# Mutating a nanobody against an HTH cro/C1-type domain-containing protein

The target is an HTH cro/C1-type domain-containing protein from Bacillota.

Target sequence: MYIGDIIKAFREEHQLSQETFAAKAGLTVSEINTLEQNFQDGSSTPVPVAIRQIKGIAQAMEQPMPVIMSQIPSNQQVVVNVVAESDQPHAK

Starting nanobody, numbered sequentially along the chain: QVQLVESGGGLVQAGGSLRLSCAASESISSFDYMGWFRQAPGPEREFVATIKIADDTTYYRNSVKGRFTISRDNAKNTVYLQMNNMKPEDTAVYYCAAFRIFGSGGSPFYFYWGQGTQVTVSS

Predicted complex (target, then binder):
Amino acid sequence: MYIGDIIKAFREEHQLSQETFAAKAGLTVSEINTLEQNFQDGSSTPVPVAIRQIKGIAQAMEQPMPVIMSQIPSNQQVVVNVVAESDQPHAK
Amino acid sequence: QVQLVESGGGLVQAGGSLRLSCAASESISSFDYMGWFRQAPGPEREFVATIKIADDTTYYRNSVKGRFTISRDNAKNTVYLQMNNMKPEDTAVYYCAAFRIFGSGGSPFYFYWGQGTQVTVSS
């Protein structure tokens, strides 16, 4: 499953808004919304996900990072930094 | 190059116990997590247990909580899975896994997998 599918399934199971999930993950709502779209604007390319974002998602779901990582397909790029809304690292 | 070698698999009767070992070719303190996944006949490998190396926090699949215990011995570079009160549904190939996160460049993470060890629980 793409990371956006994982997030959406968890939020729906636990009746969480994107806003509430983002707060639990220490991420912005914009980041969660972008990931839940699964694909970059009008393309078949999955949105990339940063390690920091996966760490926050794992924390929000109370799951260890390897469980989340093992579910992501090989064609969804995991990166050090993303283009949008990073506090520290350069965007990709 | 990281190598993980599992041992301790076999046949056990329901209600019995087995202990799996996973020896790593390098210090396990170099990993972020180590743990166990399993694959029954079917397409998907499922999570069983993991230990976060930095602080010994453990995580379990709900169906094994209270029956399985993960532990480590740093001096032996080994992680263990103690499986008690085993059930036929625990029958699977058990894979040791190690997970490492890199902070920059190249791939940001790696999974390392053992070859697997068969565990069969007879009723």
């Amino acid at each position: 499953m793409y990371i956006g599918d994982i997030i959406k399934a968890f939020r729906e199971e636990h009746q969480l808004s994107q806003e509430t999930f983002a707060a639990k993950a220490g991420l912005t709502v914009s980041e969660i919304n972008t990931l839940e779209q699964n694909f970059q604007d009008g393309s078949s390319t999955p949105v990339p996900v940063a390690i920091r974002q996966i760490k926050g998602i794992a924390q929000a779901m109370e799951q260890p990072m390897p469980v989340i990582m093992s579910q992501i397909p090989s064609n969804q790029q995991v990166v050090v930094n993303v283009v949008a809304e990073s506090d520290q690292p350069h965007a990709k | 190059q990281v190598q993980l070698v599992e041992s301790g698999g076999g046949l056990v009767q329901a209600g019995g116990s087995l202990r799996l070992s996973c020896a790593a070719s390098e210090s396990i303190s170099s990993f972020d997590y180590m743990g166990w996944f399993r694959q029954a006949p079917g397409p998907e490998r499922e999570f069983v247990a993991t230990i976060k190396i930095a602080d010994d926090t453990t995580y379990y699949r709900n169906s094994v909580k209270g029956r399985f215990t993960i532990s480590r011995d740093n001096a032996k570079n080994t992680v263990y899975l103690q499986m008690n009160n085993m059930k036929p549904e625990d029958t699977a190939v058990y894979y040791c896994a190690a997970f490492r996160i890199f902070g920059s460049g190249g791939s940001p993470f790696y999974f390392y997998w053992g070859q697997g060890t068969q565990v069969t629980v007879s009723s």

All structures and binding effects here are computed predictions, and experiments could show otherwise.

## Mutant 1

The binder receives Y59→W in CDR2 and R100→K and F102→T in CDR3. Y59 rests on target P64, while the other two make no stable contact. The mutant is predicted to improve binding and becomes the incumbent, the design on which further mutations are made.

W59 covers target Q63 as well as P64. Its broader ring may explain the gain, although the CDR3 mutations could contribute indirectly.

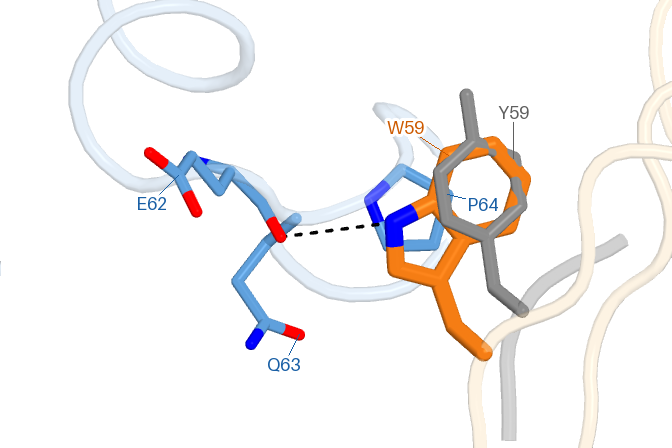
Y59→W beside target E62, Q63 and P64, with the old side chain gray, the new one orange and target residues blue. Dashes in these pictures mark polar contacts in a single prediction; the text counts only contacts that most of the models share.

## Mutant 2

S107→N, P108→G and Y110→A alter CDR3. Of the original residues, only P108 engages the target, at I51 and the loop valines V78, V79 and V80. The combination is predicted to impair binding and is dropped.

The binder shifts, leaving G108 just grazing target I51 and N107 grazing I51 and N81. Binder F109 moves from target V78 to V80, and binder F111 leaves target M69. Glycine probably sacrifices both the nonpolar surface and the rigidity of proline.

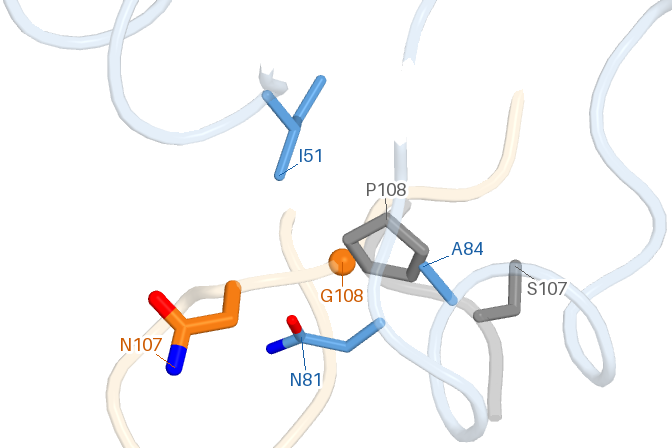
P108→G and S107→N near target I51, N81 and A84, with the old binder overlaid on the new pose.

## Mutant 3

G105→S and G106→R replace glycines with no lasting target contact, while P108→G removes the ring lying on target I51 and the valines. These mutations are predicted to impair binding, so the incumbent stays.

S105 brushes target V80, R106 finds no partner, and G108 only skims target I51, V78 and V80. The added side chains apparently cannot make up for the proline.

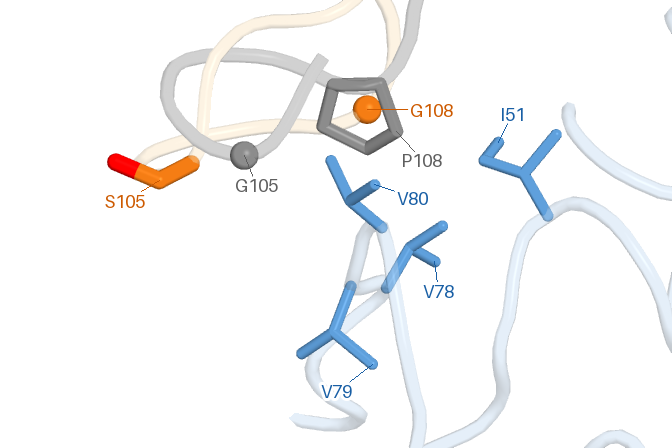
P108→G and G105→S beside target I51, V78, V79 and V80.

## Mutant 4

P108→G is paired with F109→G. The proline covers target I51 and the valines, and the phenylalanine lies against target I51, M69 and V78. Binding is predicted to be severely impaired, and the pair is discarded.

No reliable placement of the binder emerges. Stripping these adjacent side chains likely removes a hydrophobic anchor and loosens CDR3.

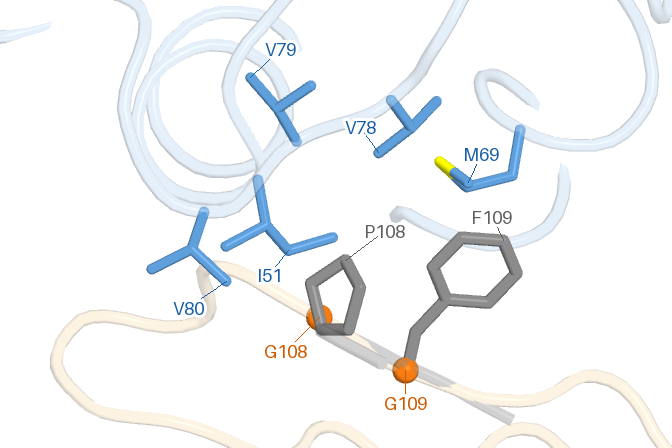
P108→G and F109→G overlaid on the incumbent's pose, with target I51, M69 and V78 to V80.

## Mutant 5

T50→A shortens a CDR2 residue touching target P64, and S107→N changes one with no persistent contact. Together they are predicted to improve binding, and both are carried forward.

A50 still meets target P64, and N107 remains unengaged, so the contacts do not explain the gain. A small nonpolar side chain may simply fit better beside the proline.

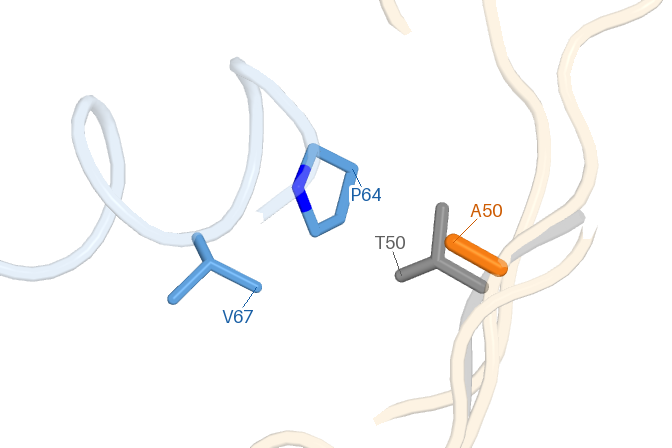
T50→A beside target P64 and V67.

## Mutant 6

F99→M and F109→R replace two CDR3 rings. F99 sits on target helix residues M65, P66 and M69, and F109 on target I51, M69 and V78. The mutant is predicted to impair binding greatly and is set aside.

In a shifted pose, M99 retains target P66 and M69, but R109 has no stable partner. Binder Y33, W59 and P108 lose target P64, Q63 and I51, respectively. A charge probably suits this nonpolar patch poorly, though the methionine may share responsibility.

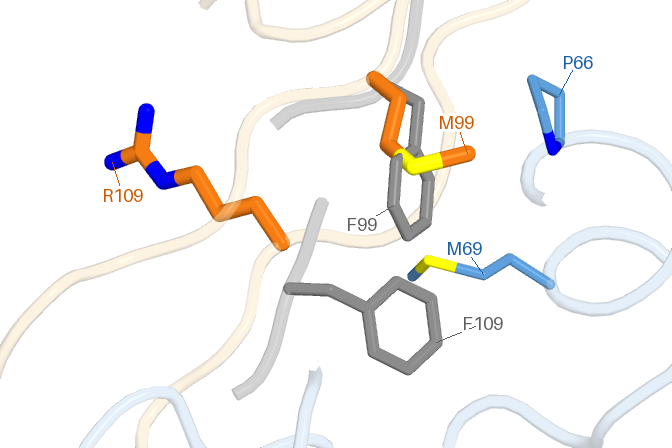
F99→M and F109→R near target P66 and M69, with the old binder overlaid on the new pose.

## Mutant 7

W59→Y reverts the residue covering target Q63 and P64, and F111→I replaces a CDR3 ring on target P66, M69 and S70. A large impairment of binding is predicted, leaving the incumbent in place.

Y59 reaches only target P64, and I111 makes glancing contact with M69 and S70. As the binder shifts, its A50 leaves target P64 and its I101 leaves target M65. Both smaller side chains may weaken the fit.

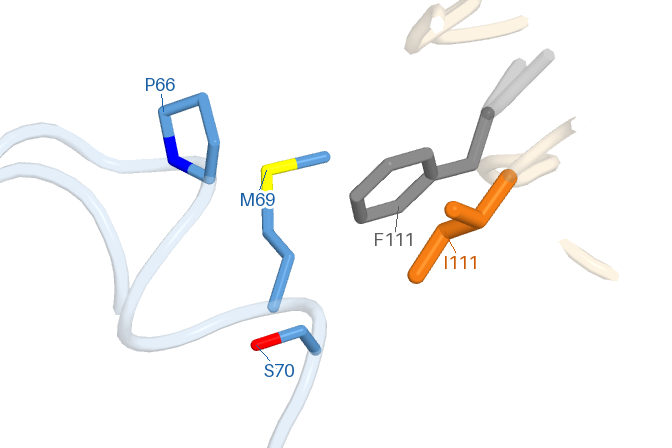
F111→I beside target P66, M69 and S70.

## Mutant 8

F99→L and F111→L exchange aromatic rings for leucines. F99 contacts target M65, P66 and M69, and F111 contacts target P66, M69 and S70. This pair is predicted to improve binding and joins the incumbent.

L99 keeps the same partners, whereas L111 keeps only target S70. The binder's framework becomes more involved: F37 gains target P66 and V67, and W113 gains target S70. The leucines plausibly leave room for the helix to settle against these framework rings.

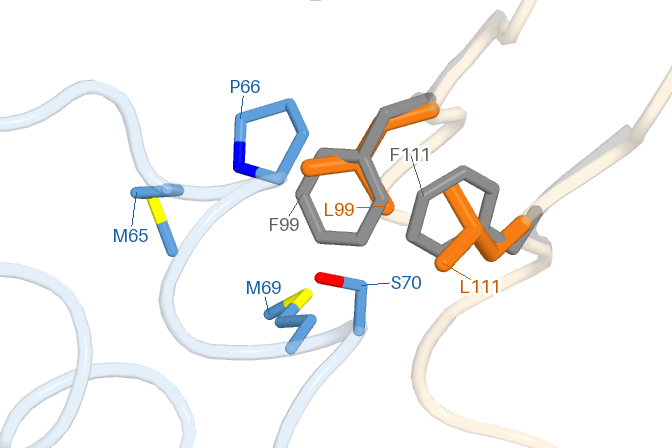
F99→L and F111→L beside target M65, P66, M69 and S70.

## Mutant 9

G103→L enlarges a CDR3 residue that grazes target V80, and P108→G removes the ring now on target I51, V78 and V79. The prediction is impaired binding, and neither is kept.

G108 forms a backbone-to-backbone hydrogen bond with target V78, while L103 still only grazes V80. Binder I101 gains target I51, but binder F37 loses target V67. The hydrogen bond seems a poor trade for proline's packing.

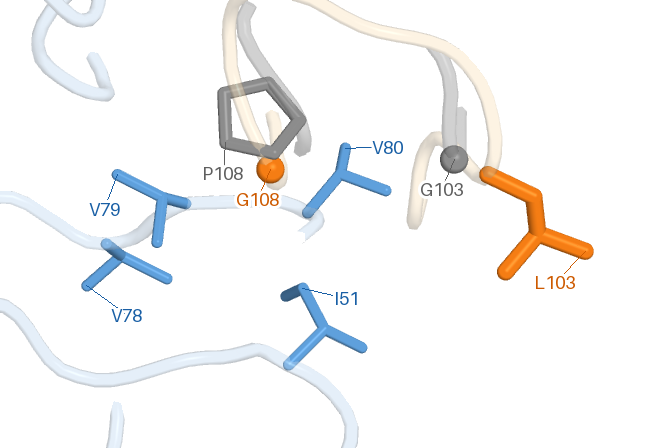
P108→G and G103→L beside target I51, V78, V79 and V80.

## Mutant 10

Y33→R replaces a CDR1 ring spanning target P64, M65 and P66, and S104→R replaces a CDR3 residue lightly touching target V80. The arginines are predicted to impair binding severely and are not retained.

The complex cannot be modelled with confidence. A flexible, charged side chain is probably a poor substitute for a flat ring against prolines, although neither mutation is tested alone.

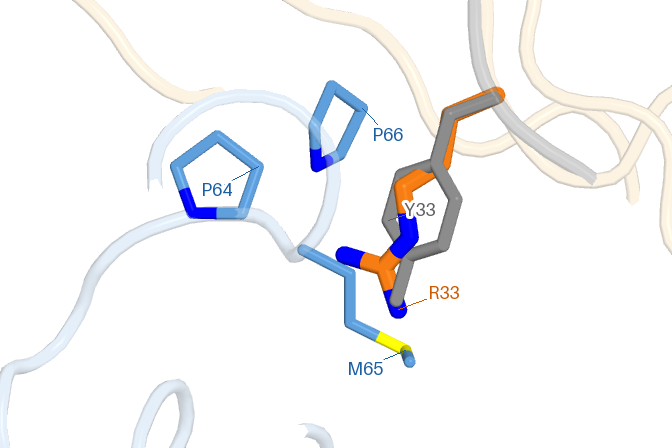
Y33→R overlaid on the incumbent's pose, with target P64, M65 and P66.

## Mutant 11

L99→I changes the residue on target M65, P66 and M69, and L111→E the one on target S70. The incumbent stands, as the mutant is predicted to impair binding sharply.

The binder adopts a different pose, with I99 only brushing target I51 and M65. E111 lies against target I51 and H90 and hydrogen-bonds to the histidine. Added charge and altered branching may make the original fit on the helix unfavorable.

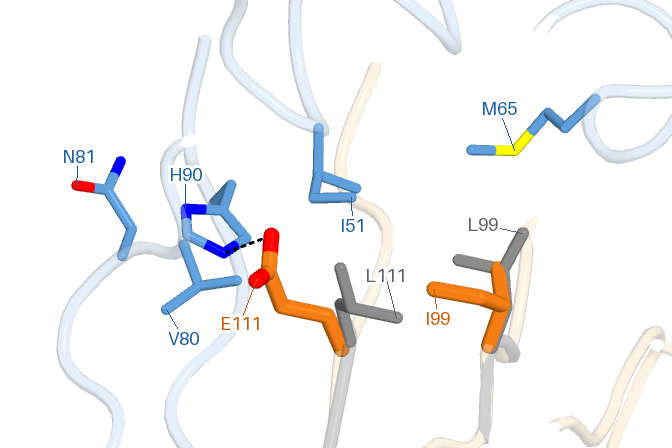
L111→E and L99→I near target I51, M65, V80, N81 and H90, with the old binder overlaid on the new pose.

## Mutant 12

I101→D, G103→N and L111→R make CDR3 more polar. I101 rests on target M65, G103 skims target V80, and L111 meets target S70. This set is predicted to impair binding greatly and is dropped.

No dependable pose is available to inspect. The cost of burying charges against a mostly nonpolar helix is a likely cause.

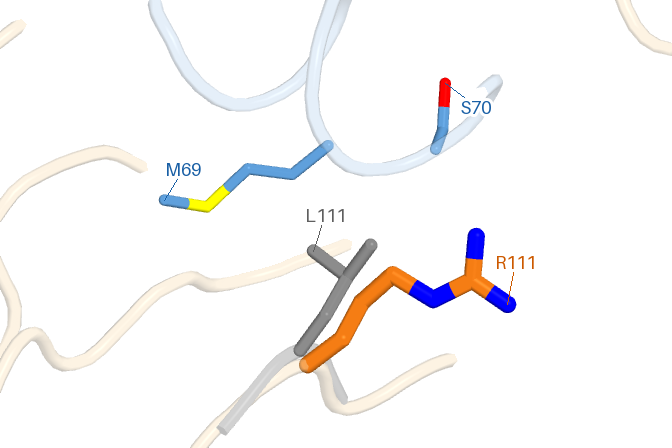
L111→R overlaid on the incumbent's pose, with target M69 and S70.

## Mutant 13

T102→M and Y110→A change residues without stable contacts, while P108→G takes the ring off target I51, V78 and V79. Binding is predicted to be impaired, so the incumbent is unchanged.

M102 just reaches target V80, and the G108 backbone hydrogen-bonds to that of target V78. Neither appears to compensate for the missing proline.

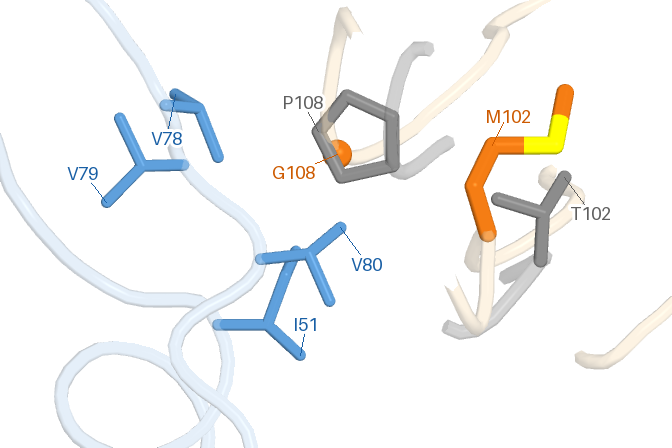
P108→G and T102→M beside target I51, V78, V79 and V80.

## Mutant 14

G103→L, G106→D and P108→G come together. G103 brushes target V80, G106 has no regular partner, and P108 covers target I51, V78 and V79. The trio is predicted to impair binding and is discarded.

The contact changes of mutant 9 recur, including the backbone hydrogen bond, and D106 adds faint contact with target Q77, V78 and V79. Loss of the proline again seems the likeliest cause.

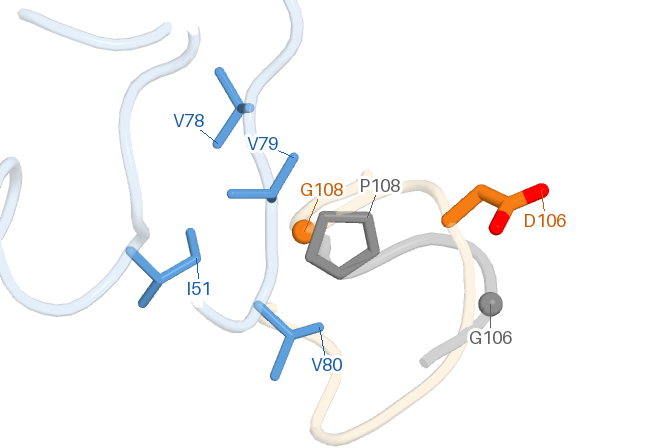
P108→G and G106→D beside target I51, V78, V79 and V80.

## Mutant 15

G103→A and G105→F enlarge glycines that skim target V80, and L111→I reshapes the residue on target S70. The mutations are predicted to impair binding by a wide margin, and none is kept.

A103 and F105 still only skim target V80. I111 contacts target M69 instead of S70, while binder F37 loses target P66 and binder W113 loses target S70. Taken with mutant 7, this suggests that branching near the backbone fits poorly at position 111.

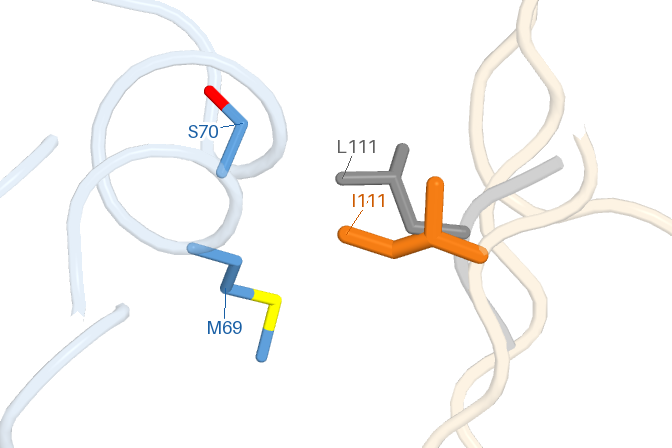
L111→I beside target M69 and S70.

## Mutant 16

A50→T and L99→F restore starting residues. A50 touches target P64, and L99 touches target M65, P66 and M69. Reverting them is predicted to impair binding strongly, so the incumbent remains.

T50 holds target P64, but F99 retains only P66, and binder L111 and W113 both leave target S70. The extra bulk may hold the helix away from the framework.

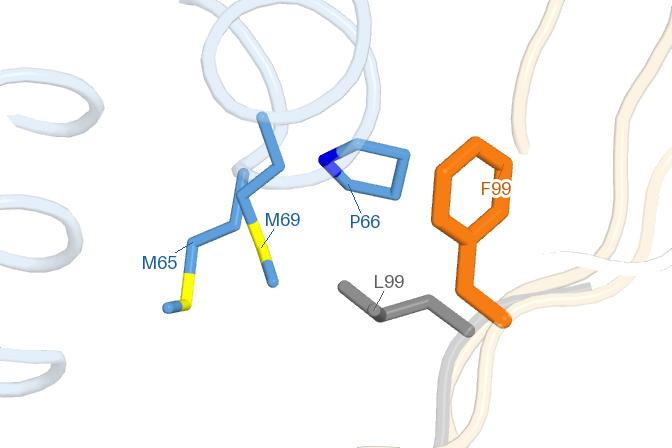
L99→F beside target M65, P66 and M69.

## Mutant 17

W59→R replaces the ring on target Q63 and P64, and L99→Y enlarges the residue on target M65, P66 and M69. Severely impaired binding is predicted, and the mutant is set aside.

The binder's placement is too uncertain to assign contacts. Arginine may lack the flat surface suited to target P64, and tyrosine may crowd the helix.

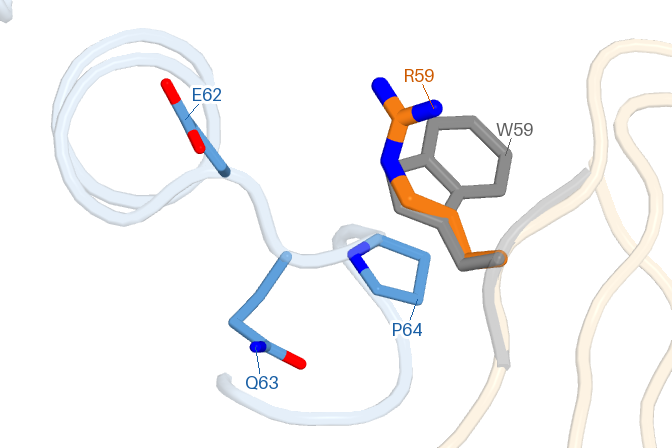
W59→R overlaid on the incumbent's pose, with target E62, Q63 and P64.

## Final design and target preferences

The best design is mutant 8, which is predicted to improve binding greatly over the start and has a confidently modelled interface. It carries T50→A, Y59→W, F99→L, R100→K, F102→T, S107→N and F111→L.

Final sequence: QVQLVESGGGLVQAGGSLRLSCAASESISSFDYMGWFRQAPGPEREFVAAIKIADDTTWYRNSVKGRFTISRDNAKNTVYLQMNNMKPEDTAVYYCAALKITGSGGNPFYLYWGQGTQVTVSS

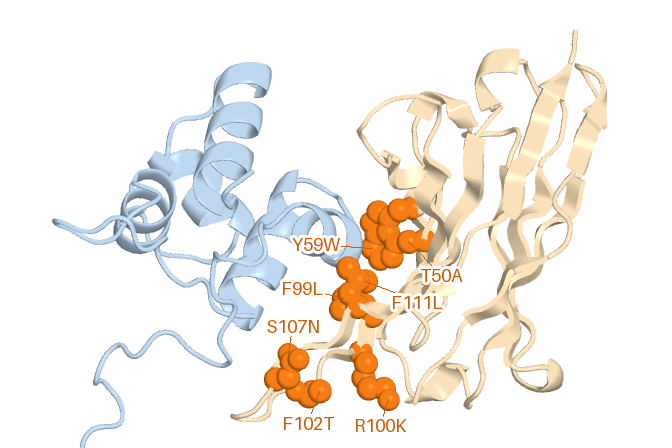
The final complex, with the target pale blue, the binder pale orange and side chains that differ from the start as orange spheres.

The predictions favor a closely fitted, largely nonpolar binder surface, though no mutation is tested singly and each preference is an inference. Along target Q63 to S70, they favor aromatic binder residues Y33, F37, F47, W59 and W113, a small A50, and aliphatic L99, I101 and L111. Against target I51, M69 and the valine loop, they favor the binder's rigid P108 and aromatic F109.

They disfavor glycine at binder position 108, even when it gains a hydrogen bond, and charges at 33, 59, 101, 109 or 111. Mutants with isoleucine at 99 or 111, or an aromatic residue at 99 alongside L111, also fare poorly, suggesting that shape matters as well as hydrophobicity.